Side-chain replacements in a minibinder against a Mucilaginibacter nucleotidyltransferase family protein

The starting design was an 82-residue minibinder that laid two helices against a largely helical face of its target, a nucleotidyltransferase family protein from Mucilaginibacter. All structures and changes in binding described here were predicted by computation, not measured.

Target sequence: MLHPIIQAQLPIIVRLFETHNVKRAYAFGSVINDNFNDSSDIDLLVDFDDTVNTLDRGRIWWDLHDELRSLFNREVDLLINGSLKNPYLRADIDEKKQLIYAA

Starting binder sequence: MSERSLLSEEERRRLLREFFELMEERFERYRKEPLSLPSMIKPMKILFDFFMEDVGGDDPEFIEEAREEFMEFLRRVMRRLQ

Structure prediction before any mutation:
């Protein structure tokens, strides 16, 4: 279910989440189904620790986004939980997402 | 109730200025990596929406002014890419 590109990098990804105030992280999209290929983006959803203020969350998110793109050498669609405004899209992601990290 | 929902107008204006300072700092970093610049627009929009969820409150005038500033910032970024 979880594609090997994620599994192979889990120790590094977990370290990145630990050092970037991530409370929980999930994978969704093609990386958790049979459709993942060499041109696919990696779709991730993160919750940050509630104690991180607004500006620090922005800085930390961007640093994390840069690190993940570098790690996977491809585009990463890094969403913040709660930022999705479309309730049907949010429900679809919530139904299908797979937990990959919990602090 | 988050502390951000109790922010005064002056504090929200200050945070908005600091937000754009962060955006400008990140843009300048990415200018050294031109292949990354087109991919910055989505992150900038995500961060702005997240910031407005925290800071905007129920103040439609502040929200509209902030959005106008953000669009102006994006136009400046696009001009610098040329």
């Amino acid at each position: 279910m979880l594609h090997p590109i994620i599994q192979a990098q889990l120790p590094i990804i977990v370290r990145l989440f630990e050092t970037h105030n991530v409370k929980r992280a999930y994978a969704f999209g093609s990386v958790i189904n049979d459709n993942f290929n060499d041109s696919s983006d990696i779709d991730l959803l993160v919750d940050f620790d509630d104690t991180v203020n607004t500006l620090d969350r922005g800085r930390i998110w961007w640093d994390l986004h840069d690190e993940l793109r570098s790690l996977f050498n491809r585009e990463v669609d890094l969403l913040i939980n709660g930022s999705l405004k479309n309730p049907y899209l949010r429900a679809d992601i919530d139904e299908k997402k797979q937990l990959i990290y919990a602090a | 109730m988050s502390e951000r929902s109790l922010l005064s107008e002056e504090e929200r204006r200050r945070l908005l200025r600091e937000f754009f300072e962060l955006m400008e700092e990140r843009f300048e970093r990415y200018r050294k990596e031109p292949l990354s610049l087109p991919s910055m627009i989505k992150p900038m929009k995500i961060l702005f929406d997240f910031f407005m969820e925290d800071v905007g409150g129920d103040d439609p005038e502040f929200i509209e002014e902030a959005r106008e500033e953000f669009m102006e910032f994006l136009r400046r970024v696009m001009r610098r890419l040329q």

From the binder's first helix, Leu15, Glu18 and Phe19 rested on target Leu55, while Arg26 and Arg29 paired with target Asp63. Both helices gathered around target Trp62, and the second also reached target Thr54, Arg57, Trp61, Asp77 and Ile80. This design was the first baseline, the best design so far, on which a variant was built and against which it was judged.

1. Binder leucine 22 was changed to aspartate and methionine 44 to glycine. They had lain against target Arg59 and Trp62, respectively. Applied to the baseline, the pair was predicted to disfavor binding and was dropped. No reliable pose emerged, so lost nonpolar packing is only a possible explanation.

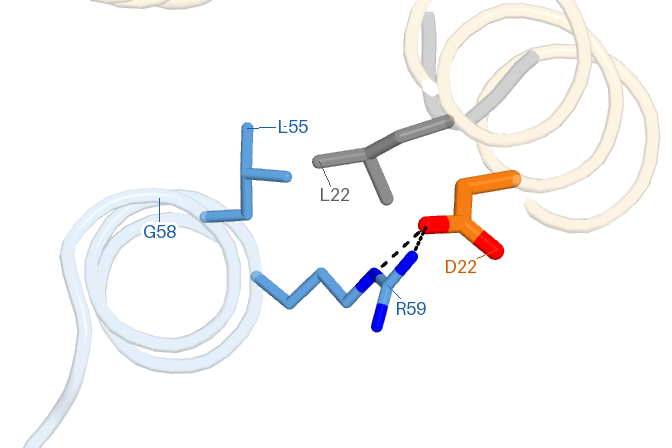
Leucine 22 to aspartate near target Leu55, Gly58 and Arg59, with the old side chain gray, the new one orange and target residues blue. Here and below, any dashes link polar atoms that lie close in one sampled model; the text counts only contacts that most of the models share.

2. Binder serine 39, which grazed target Arg69, was changed to lysine, and lysine 42, which paired with target Asp77, to arginine. The modelled interface was plausibly more stable, and this variant became the baseline. Lys39 made a backbone hydrogen bond with target Arg69, and Arg42 formed salt bridges with target Glu75 and Asp77. Arginine's broad charged group may suit these neighboring acids, though neither replacement was tested alone.

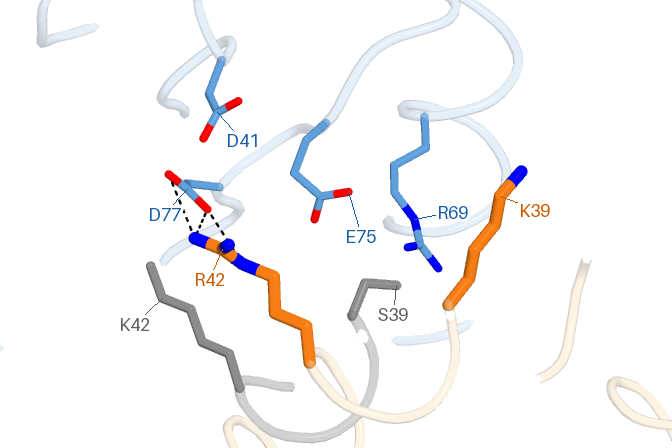
Lysine 42 to arginine and serine 39 to lysine, with target Asp41, Arg69, Glu75 and Asp77.

3. Binder phenylalanine 19 was changed to lysine and tyrosine 30 to leucine. The former had only brushed target Leu55, while the latter hydrogen-bonded to target Trp62, Asp66 and Arg69. Predicted binding went down sharply, and the baseline stood. The variant could not be placed with confidence, but leucine lacks tyrosine's hydrogen-bonding hydroxyl, which may have contributed.

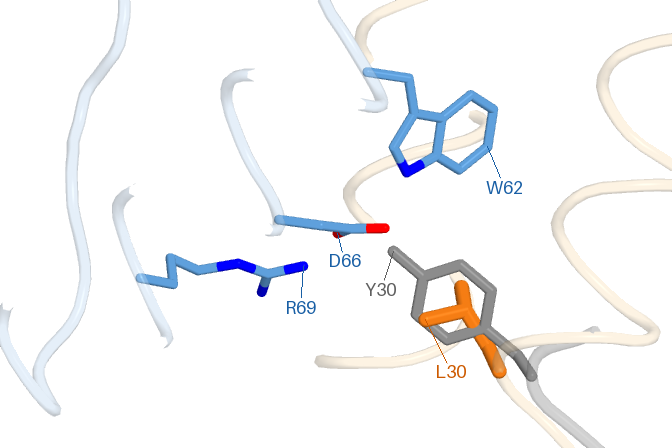
Tyrosine 30 to leucine, laid onto the earlier pose, with target Trp62, Asp66 and Arg69.

4. Binder phenylalanine 50, which rested on target Ile80 and Ser83, was changed to aspartate. The replacement was predicted to favor binding and was carried forward. Asp50 still touched target Ile80 and added a salt bridge with target Arg57, while binder Ile46 also settled against that isoleucine. A short acid probably suited this partly charged patch better than a ring did.

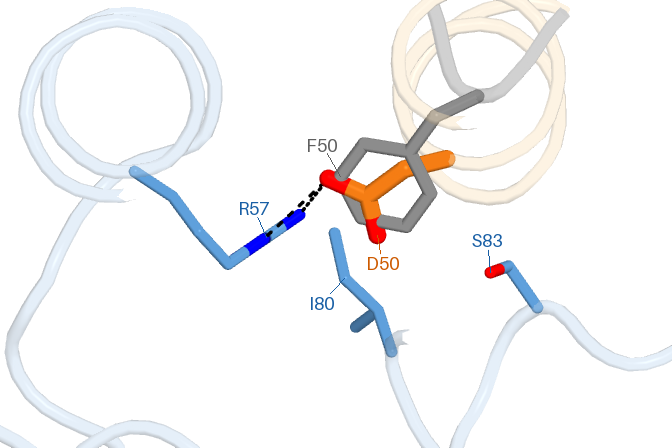
Phenylalanine 50 to aspartate, with target Arg57, Ile80 and Ser83.

5. Binder proline 43 was changed to tyrosine and isoleucine 46 to glutamate. The proline had touched target Trp61 and Trp62, and the isoleucine target Trp61, Leu79 and Ile80. The computed interface was plausibly less stable, and neither was kept. Tyr43 added hydrogen bonds to target Glu75 and the Val76 backbone, but Glu46 scarcely reached target Leu79. Placing a charge on a nonpolar patch may have outweighed the gains.

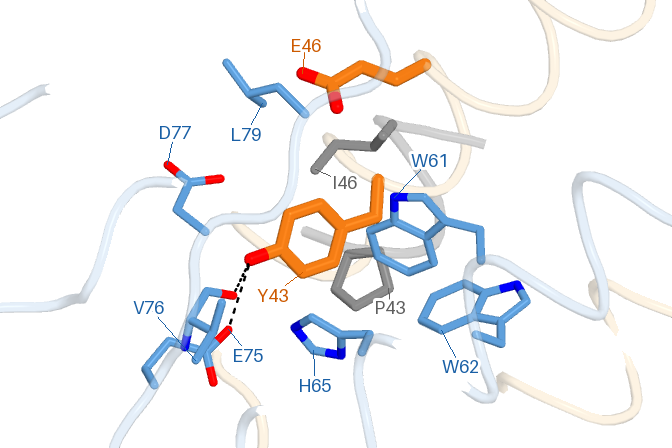
Proline 43 to tyrosine and isoleucine 46 to glutamate, with target residues including Trp61, Trp62, Glu75 and Leu79.

6. Binder glutamate 3, a loop residue hydrogen-bonded to target Thr54, and methionine 44, by now only skimming target Trp62, were both changed to tryptophan. Predicted binding stayed about level, so the baseline remained. Trp3 found no lasting contact. Trp44 leaned on target Trp62, but binder Met23 and Tyr30 lost their contacts with that ring, suggesting a roughly even trade.

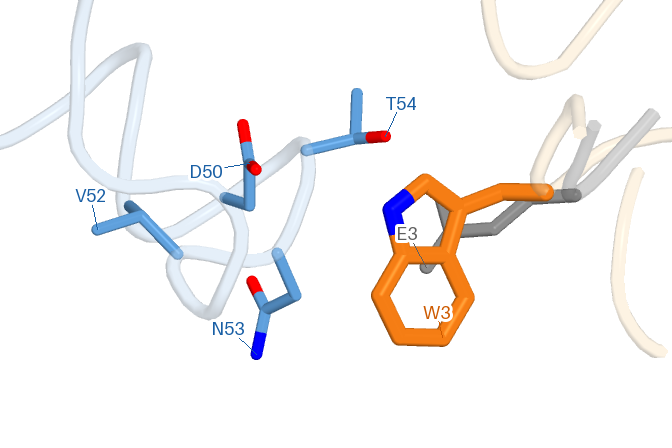
Glutamate 3 to tryptophan, with the target's Asp50, Val52, Asn53 and Thr54.

7. Binder aspartate 50, which paired with target Arg57 and touched target Ile80, was changed to isoleucine. Applied to the baseline, this disfavored predicted binding and was set aside. Ile50 still met target Ile80 but could form no salt bridge, a likely part of the cost.

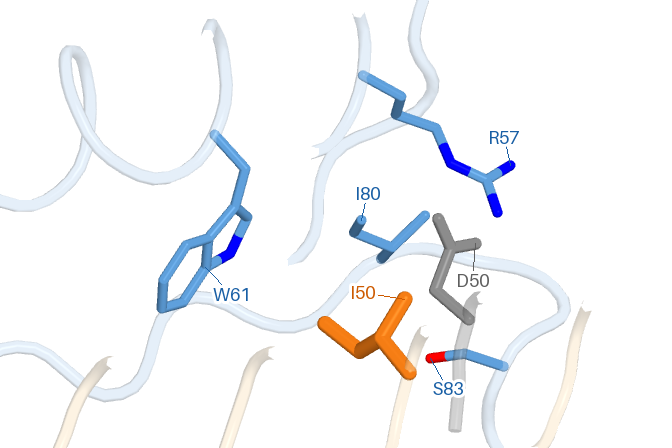
Aspartate 50 to isoleucine, with target Arg57, Trp61, Ile80 and Ser83.

8. Binder aspartate 50, with the same contacts to target Arg57 and Ile80, was changed to glutamate. The modelled interface was plausibly much less stable, and aspartate stayed. Glu50 kept the salt bridge, but both it and binder Ile46 lost contact with target Ile80. Charge alone was apparently insufficient, and the extra methylene may have disturbed the surrounding fit.

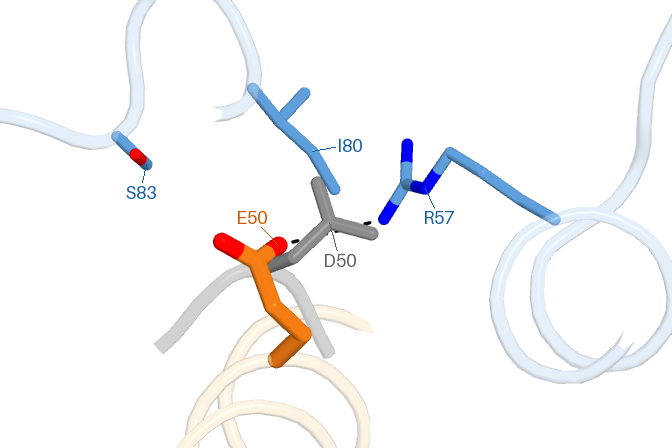
Aspartate 50 to glutamate, with target Arg57, Ile80 and Ser83.

9. Binder proline 43 was changed to tryptophan and aspartate 54 to histidine. The proline had sat on target Trp61 and Trp62, while the aspartate hydrogen-bonded to target Thr54 and paired with target Arg57. Computed binding hardly moved, and the pair was not adopted. Trp43 extended to target His65 and Arg69, and His54 merely rested on target Arg57. Added packing may have offset lost polar contacts, including some made by binder Tyr30.

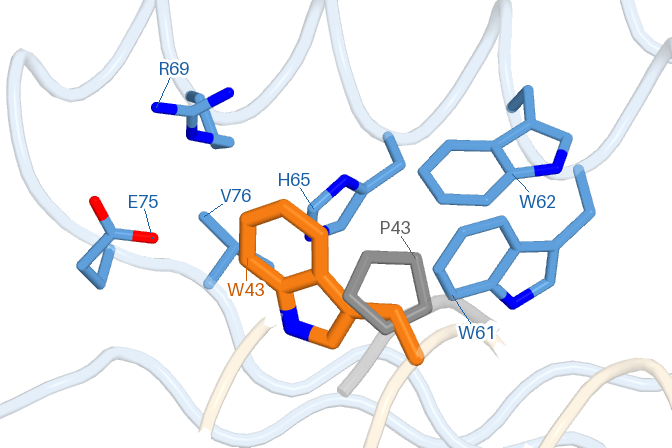
Proline 43 to tryptophan, with target residues including Trp61, Trp62, His65 and Arg69.

10. Binder methionine 23, which touched target Trp62, was changed to phenylalanine, and lysine 39, which had a backbone hydrogen bond with target Arg69, to histidine. Together they were predicted to favor binding, and both entered the baseline. Phe23 lay against target Trp62, while His39 both packed against and hydrogen-bonded to target Arg69 and Glu75. Either ring, or both, may have improved the fit.

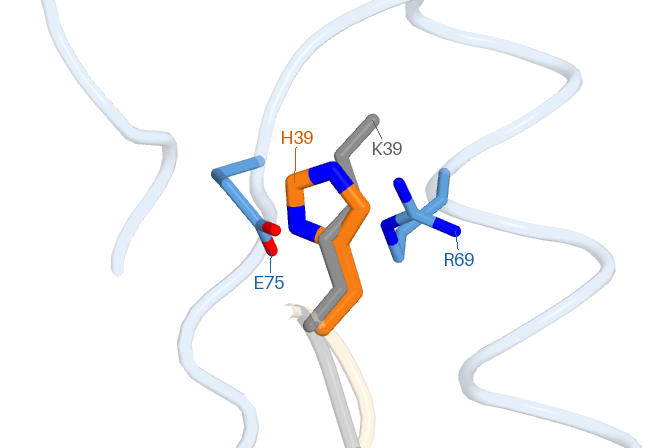
Lysine 39 to histidine, with target Arg69 and Glu75.

11. Binder phenylalanine 51, which rested on target Thr54, was changed to leucine. The predicted interface was plausibly far less stable, and the variant was discarded. Leu51 hardly reached target Thr54, and binder Leu15 lost contact with target Leu55. The larger ring probably supported packing across this end of the interface.

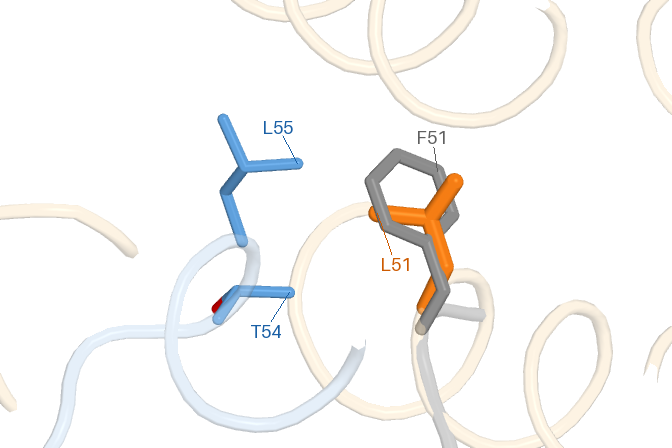
Phenylalanine 51 to leucine, with target Thr54 and Leu55.

12. Binder tyrosine 30, hydrogen-bonded to target Trp62 and Asp66, was changed to tryptophan. Predicted binding went down, and tyrosine was retained. Trp30 made no persistent target contact, and binder His39 let go of target Arg69. The site seemed to call for tyrosine's hydroxyl more than for aromatic bulk.

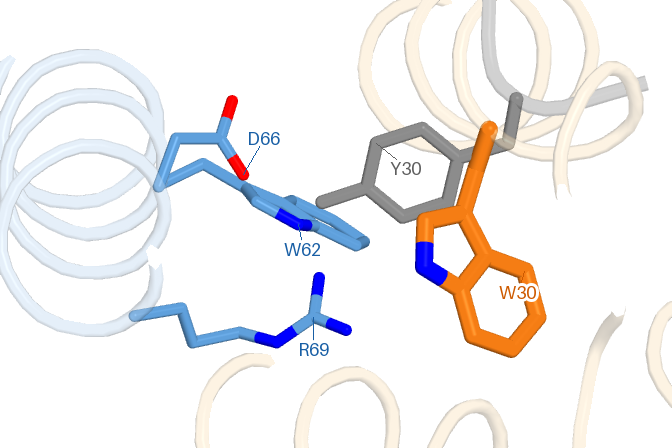
Tyrosine 30 to tryptophan, with target Trp62, Asp66 and Arg69.

13. Binder phenylalanine 23 was changed to tryptophan and methionine 40 to threonine. Both had touched target Trp62. Applied to the baseline, the pair strongly disfavored computed binding and was dropped. Each new residue contacted target Trp61 and Trp62, but the binder shifted, and its Arg26 lost a salt bridge with target Asp66. Reshaping the pocket around these tryptophans may have unsettled the wider fit.

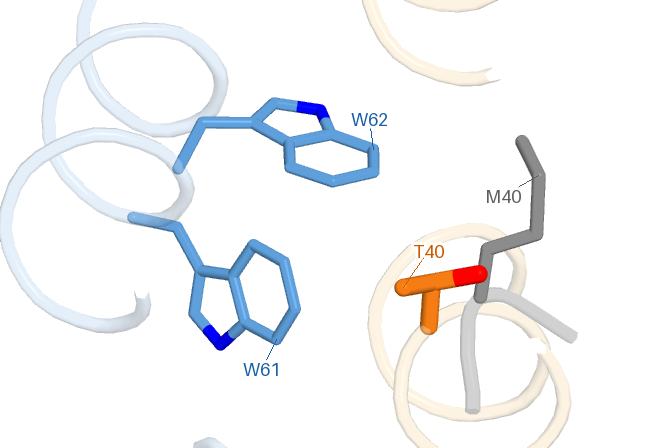
Methionine 40 to threonine, with the old binder laid onto the new pose beside target Trp61 and Trp62.

14. Binder histidine 39, which packed and hydrogen-bonded with target Arg69 and Glu75, was changed to phenylalanine. The modelled interface was plausibly about as stable as before, and histidine stayed. Phe39 lay against the same residues without the hydrogen bonds, suggesting that ring packing was sufficient here.

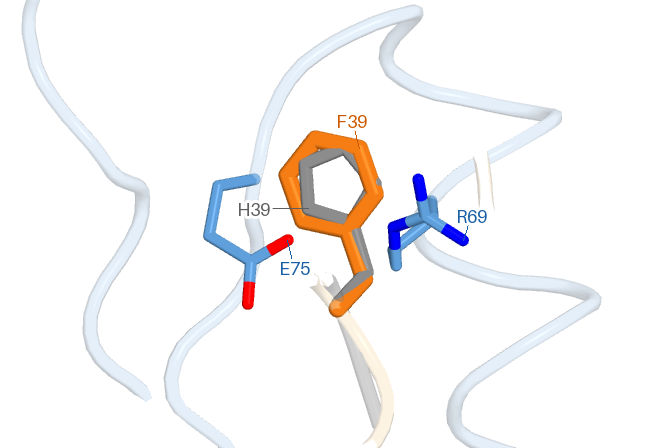
Histidine 39 to phenylalanine, with target Arg69 and Glu75.

15. Binder aspartate 54, hydrogen-bonded to target Thr54 and paired with target Arg57, was changed to glycine. Predicted binding essentially stayed put, as did the baseline. Gly54 only grazed target Thr54, and the salt bridge was gone. Those polar contacts apparently added little, perhaps because binder Asp50 already engaged the same arginine.

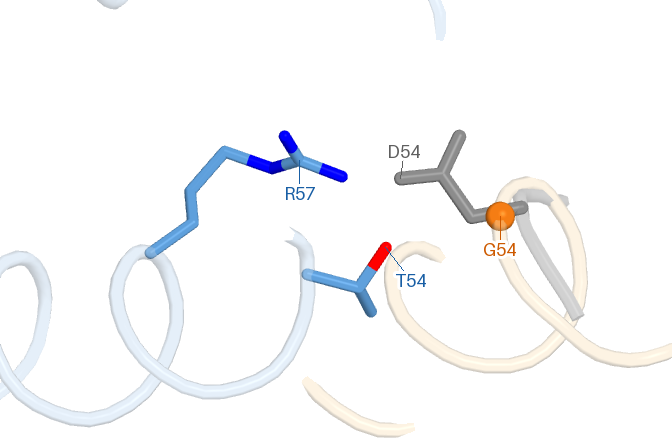
Aspartate 54 to glycine, with target Thr54 and Arg57.

16. Binder leucine 22 was changed to lysine and aspartate 54 to tyrosine. The leucine had nestled against target Gly58, Arg59 and Trp62, and the aspartate had engaged target Thr54 and Arg57. The pair was predicted to disfavor binding greatly and was rejected. No dependable pose was found. A lysine beside target Arg59 could be repelled, although a cost from the bulky tyrosine cannot be excluded.

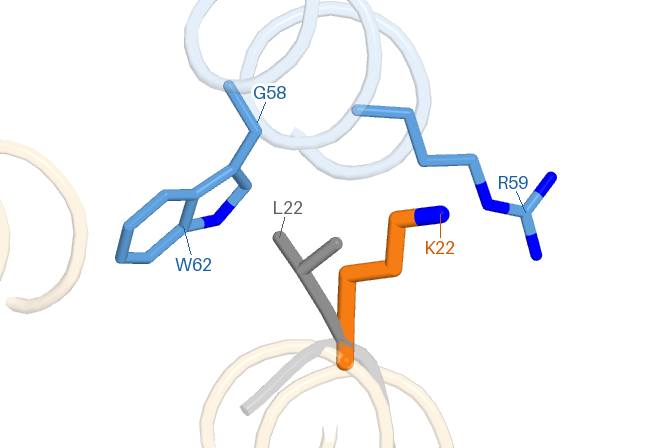
Leucine 22 to lysine, with target Gly58, Arg59 and Trp62.

17. Binder glutamate 25, which had no consistent target contact, was changed to alanine, and phenylalanine 51, on target Thr54, to valine. The computed interface was plausibly much less stable, and neither was kept. Ala25 remained out of contact and Val51 still touched target Thr54, but binder Val55 no longer did. Given the earlier leucine variant, loss of the ring was the likelier cause.

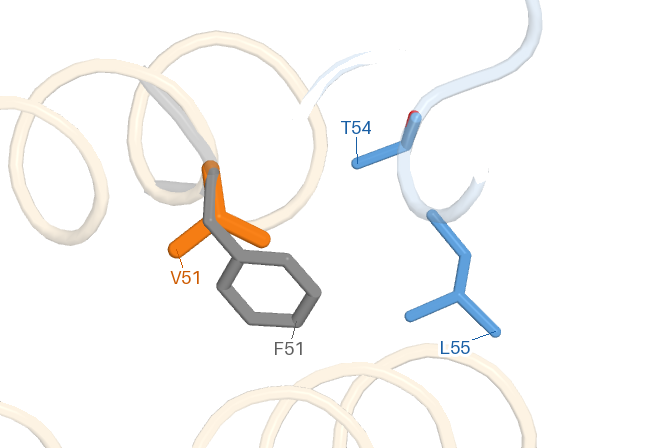
Phenylalanine 51 to valine, with target Thr54 and Leu55.

18. Binder phenylalanine 19 was changed to leucine and aspartate 50 to alanine. The ring had brushed target Leu55, while the aspartate paired with target Arg57, touched target Ile80 and hydrogen-bonded to target Ser83. Predicted binding fell steeply, leaving the baseline in place. Leu19 remained a marginal contact, and Ala50 scarcely reached the aspartate's partners. That loss probably mattered, though it was not isolated.

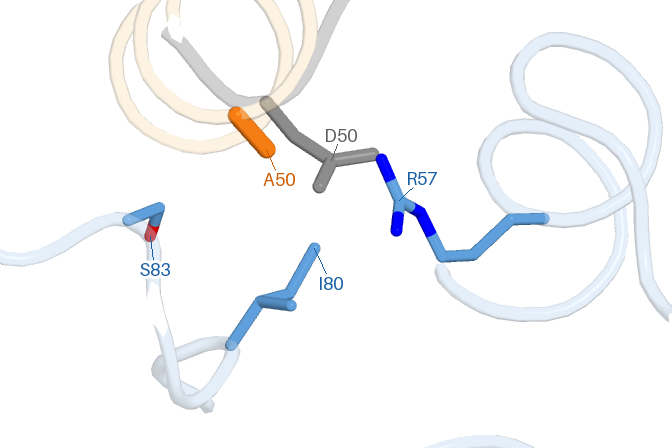
Aspartate 50 to alanine, with target Arg57, Ile80 and Ser83.

19. Binder tyrosine 30 was changed to serine and aspartate 50 to glutamate. The tyrosine had hydrogen-bonded to target Trp62 and Asp66, and the aspartate had engaged target Arg57, Ile80 and Ser83. Applied to the baseline, the pair strongly disfavored predicted binding and was set aside. Ser30 held no steady contact, and Glu50 kept the salt bridge but lost the hydrogen bond to target Ser83. Each preserved a functional group but probably presented it at an unsuitable distance.

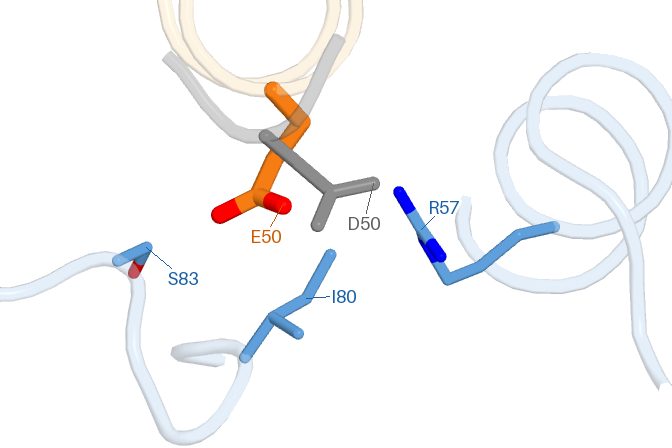
Aspartate 50 to glutamate, beside target Arg57, Ile80 and Ser83.

The best design overall was variant 10, which carried methionine 23 to phenylalanine, serine 39 to histidine (by way of lysine), lysine 42 to arginine and phenylalanine 50 to aspartate. It was predicted to bind far better than the starting design, and its interface was modelled with confidence.

Final binder sequence: MSERSLLSEEERRRLLREFFELFEERFERYRKEPLSLPHMIRPMKILFDDFMEDVGGDDPEFIEEAREEFMEFLRRVMRRLQ

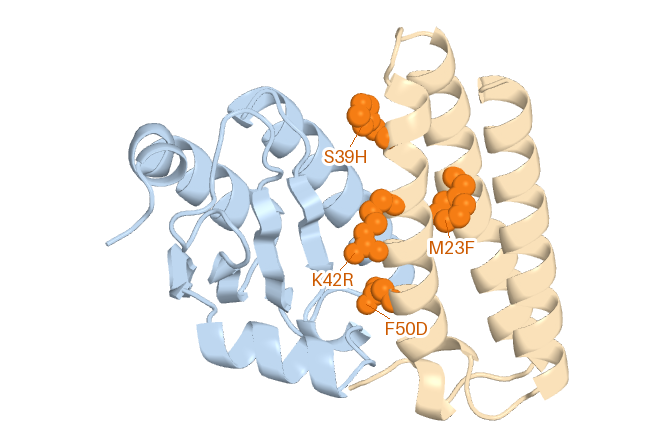
The whole final complex, with the target pale blue, the binder pale orange and the side chains that differ from the start as orange spheres.

For this target, the predictions favor a binder that covers the patch around target Trp61, Trp62 and Ile80 with nonpolar side chains, here Leu22, Phe23, Met40, Pro43, Ile46 and Leu47. Around that core, single replacements gave the clearest support to aspartate at binder position 50, facing target Arg57 and Ser83; phenylalanine at 51, against target Thr54; and tyrosine at 30, reaching target Trp62 and Asp66. With less certainty, the predictions favor a ring at binder position 39 and an arginine at 42, beside the target's acidic Glu75 and Asp77. Binder position 54 tolerated losing its side chain despite its contacts.

The predictions weigh against lengthening binder Asp50 or removing its charge, shrinking Phe51, and displacing the hydroxyl of Tyr30. Paired replacements also suggest avoiding charges at binder positions 22 and 46, and combining tryptophan at 23 with threonine at 40. At this site, they favor matching a side chain's length and shape as carefully as its chemistry.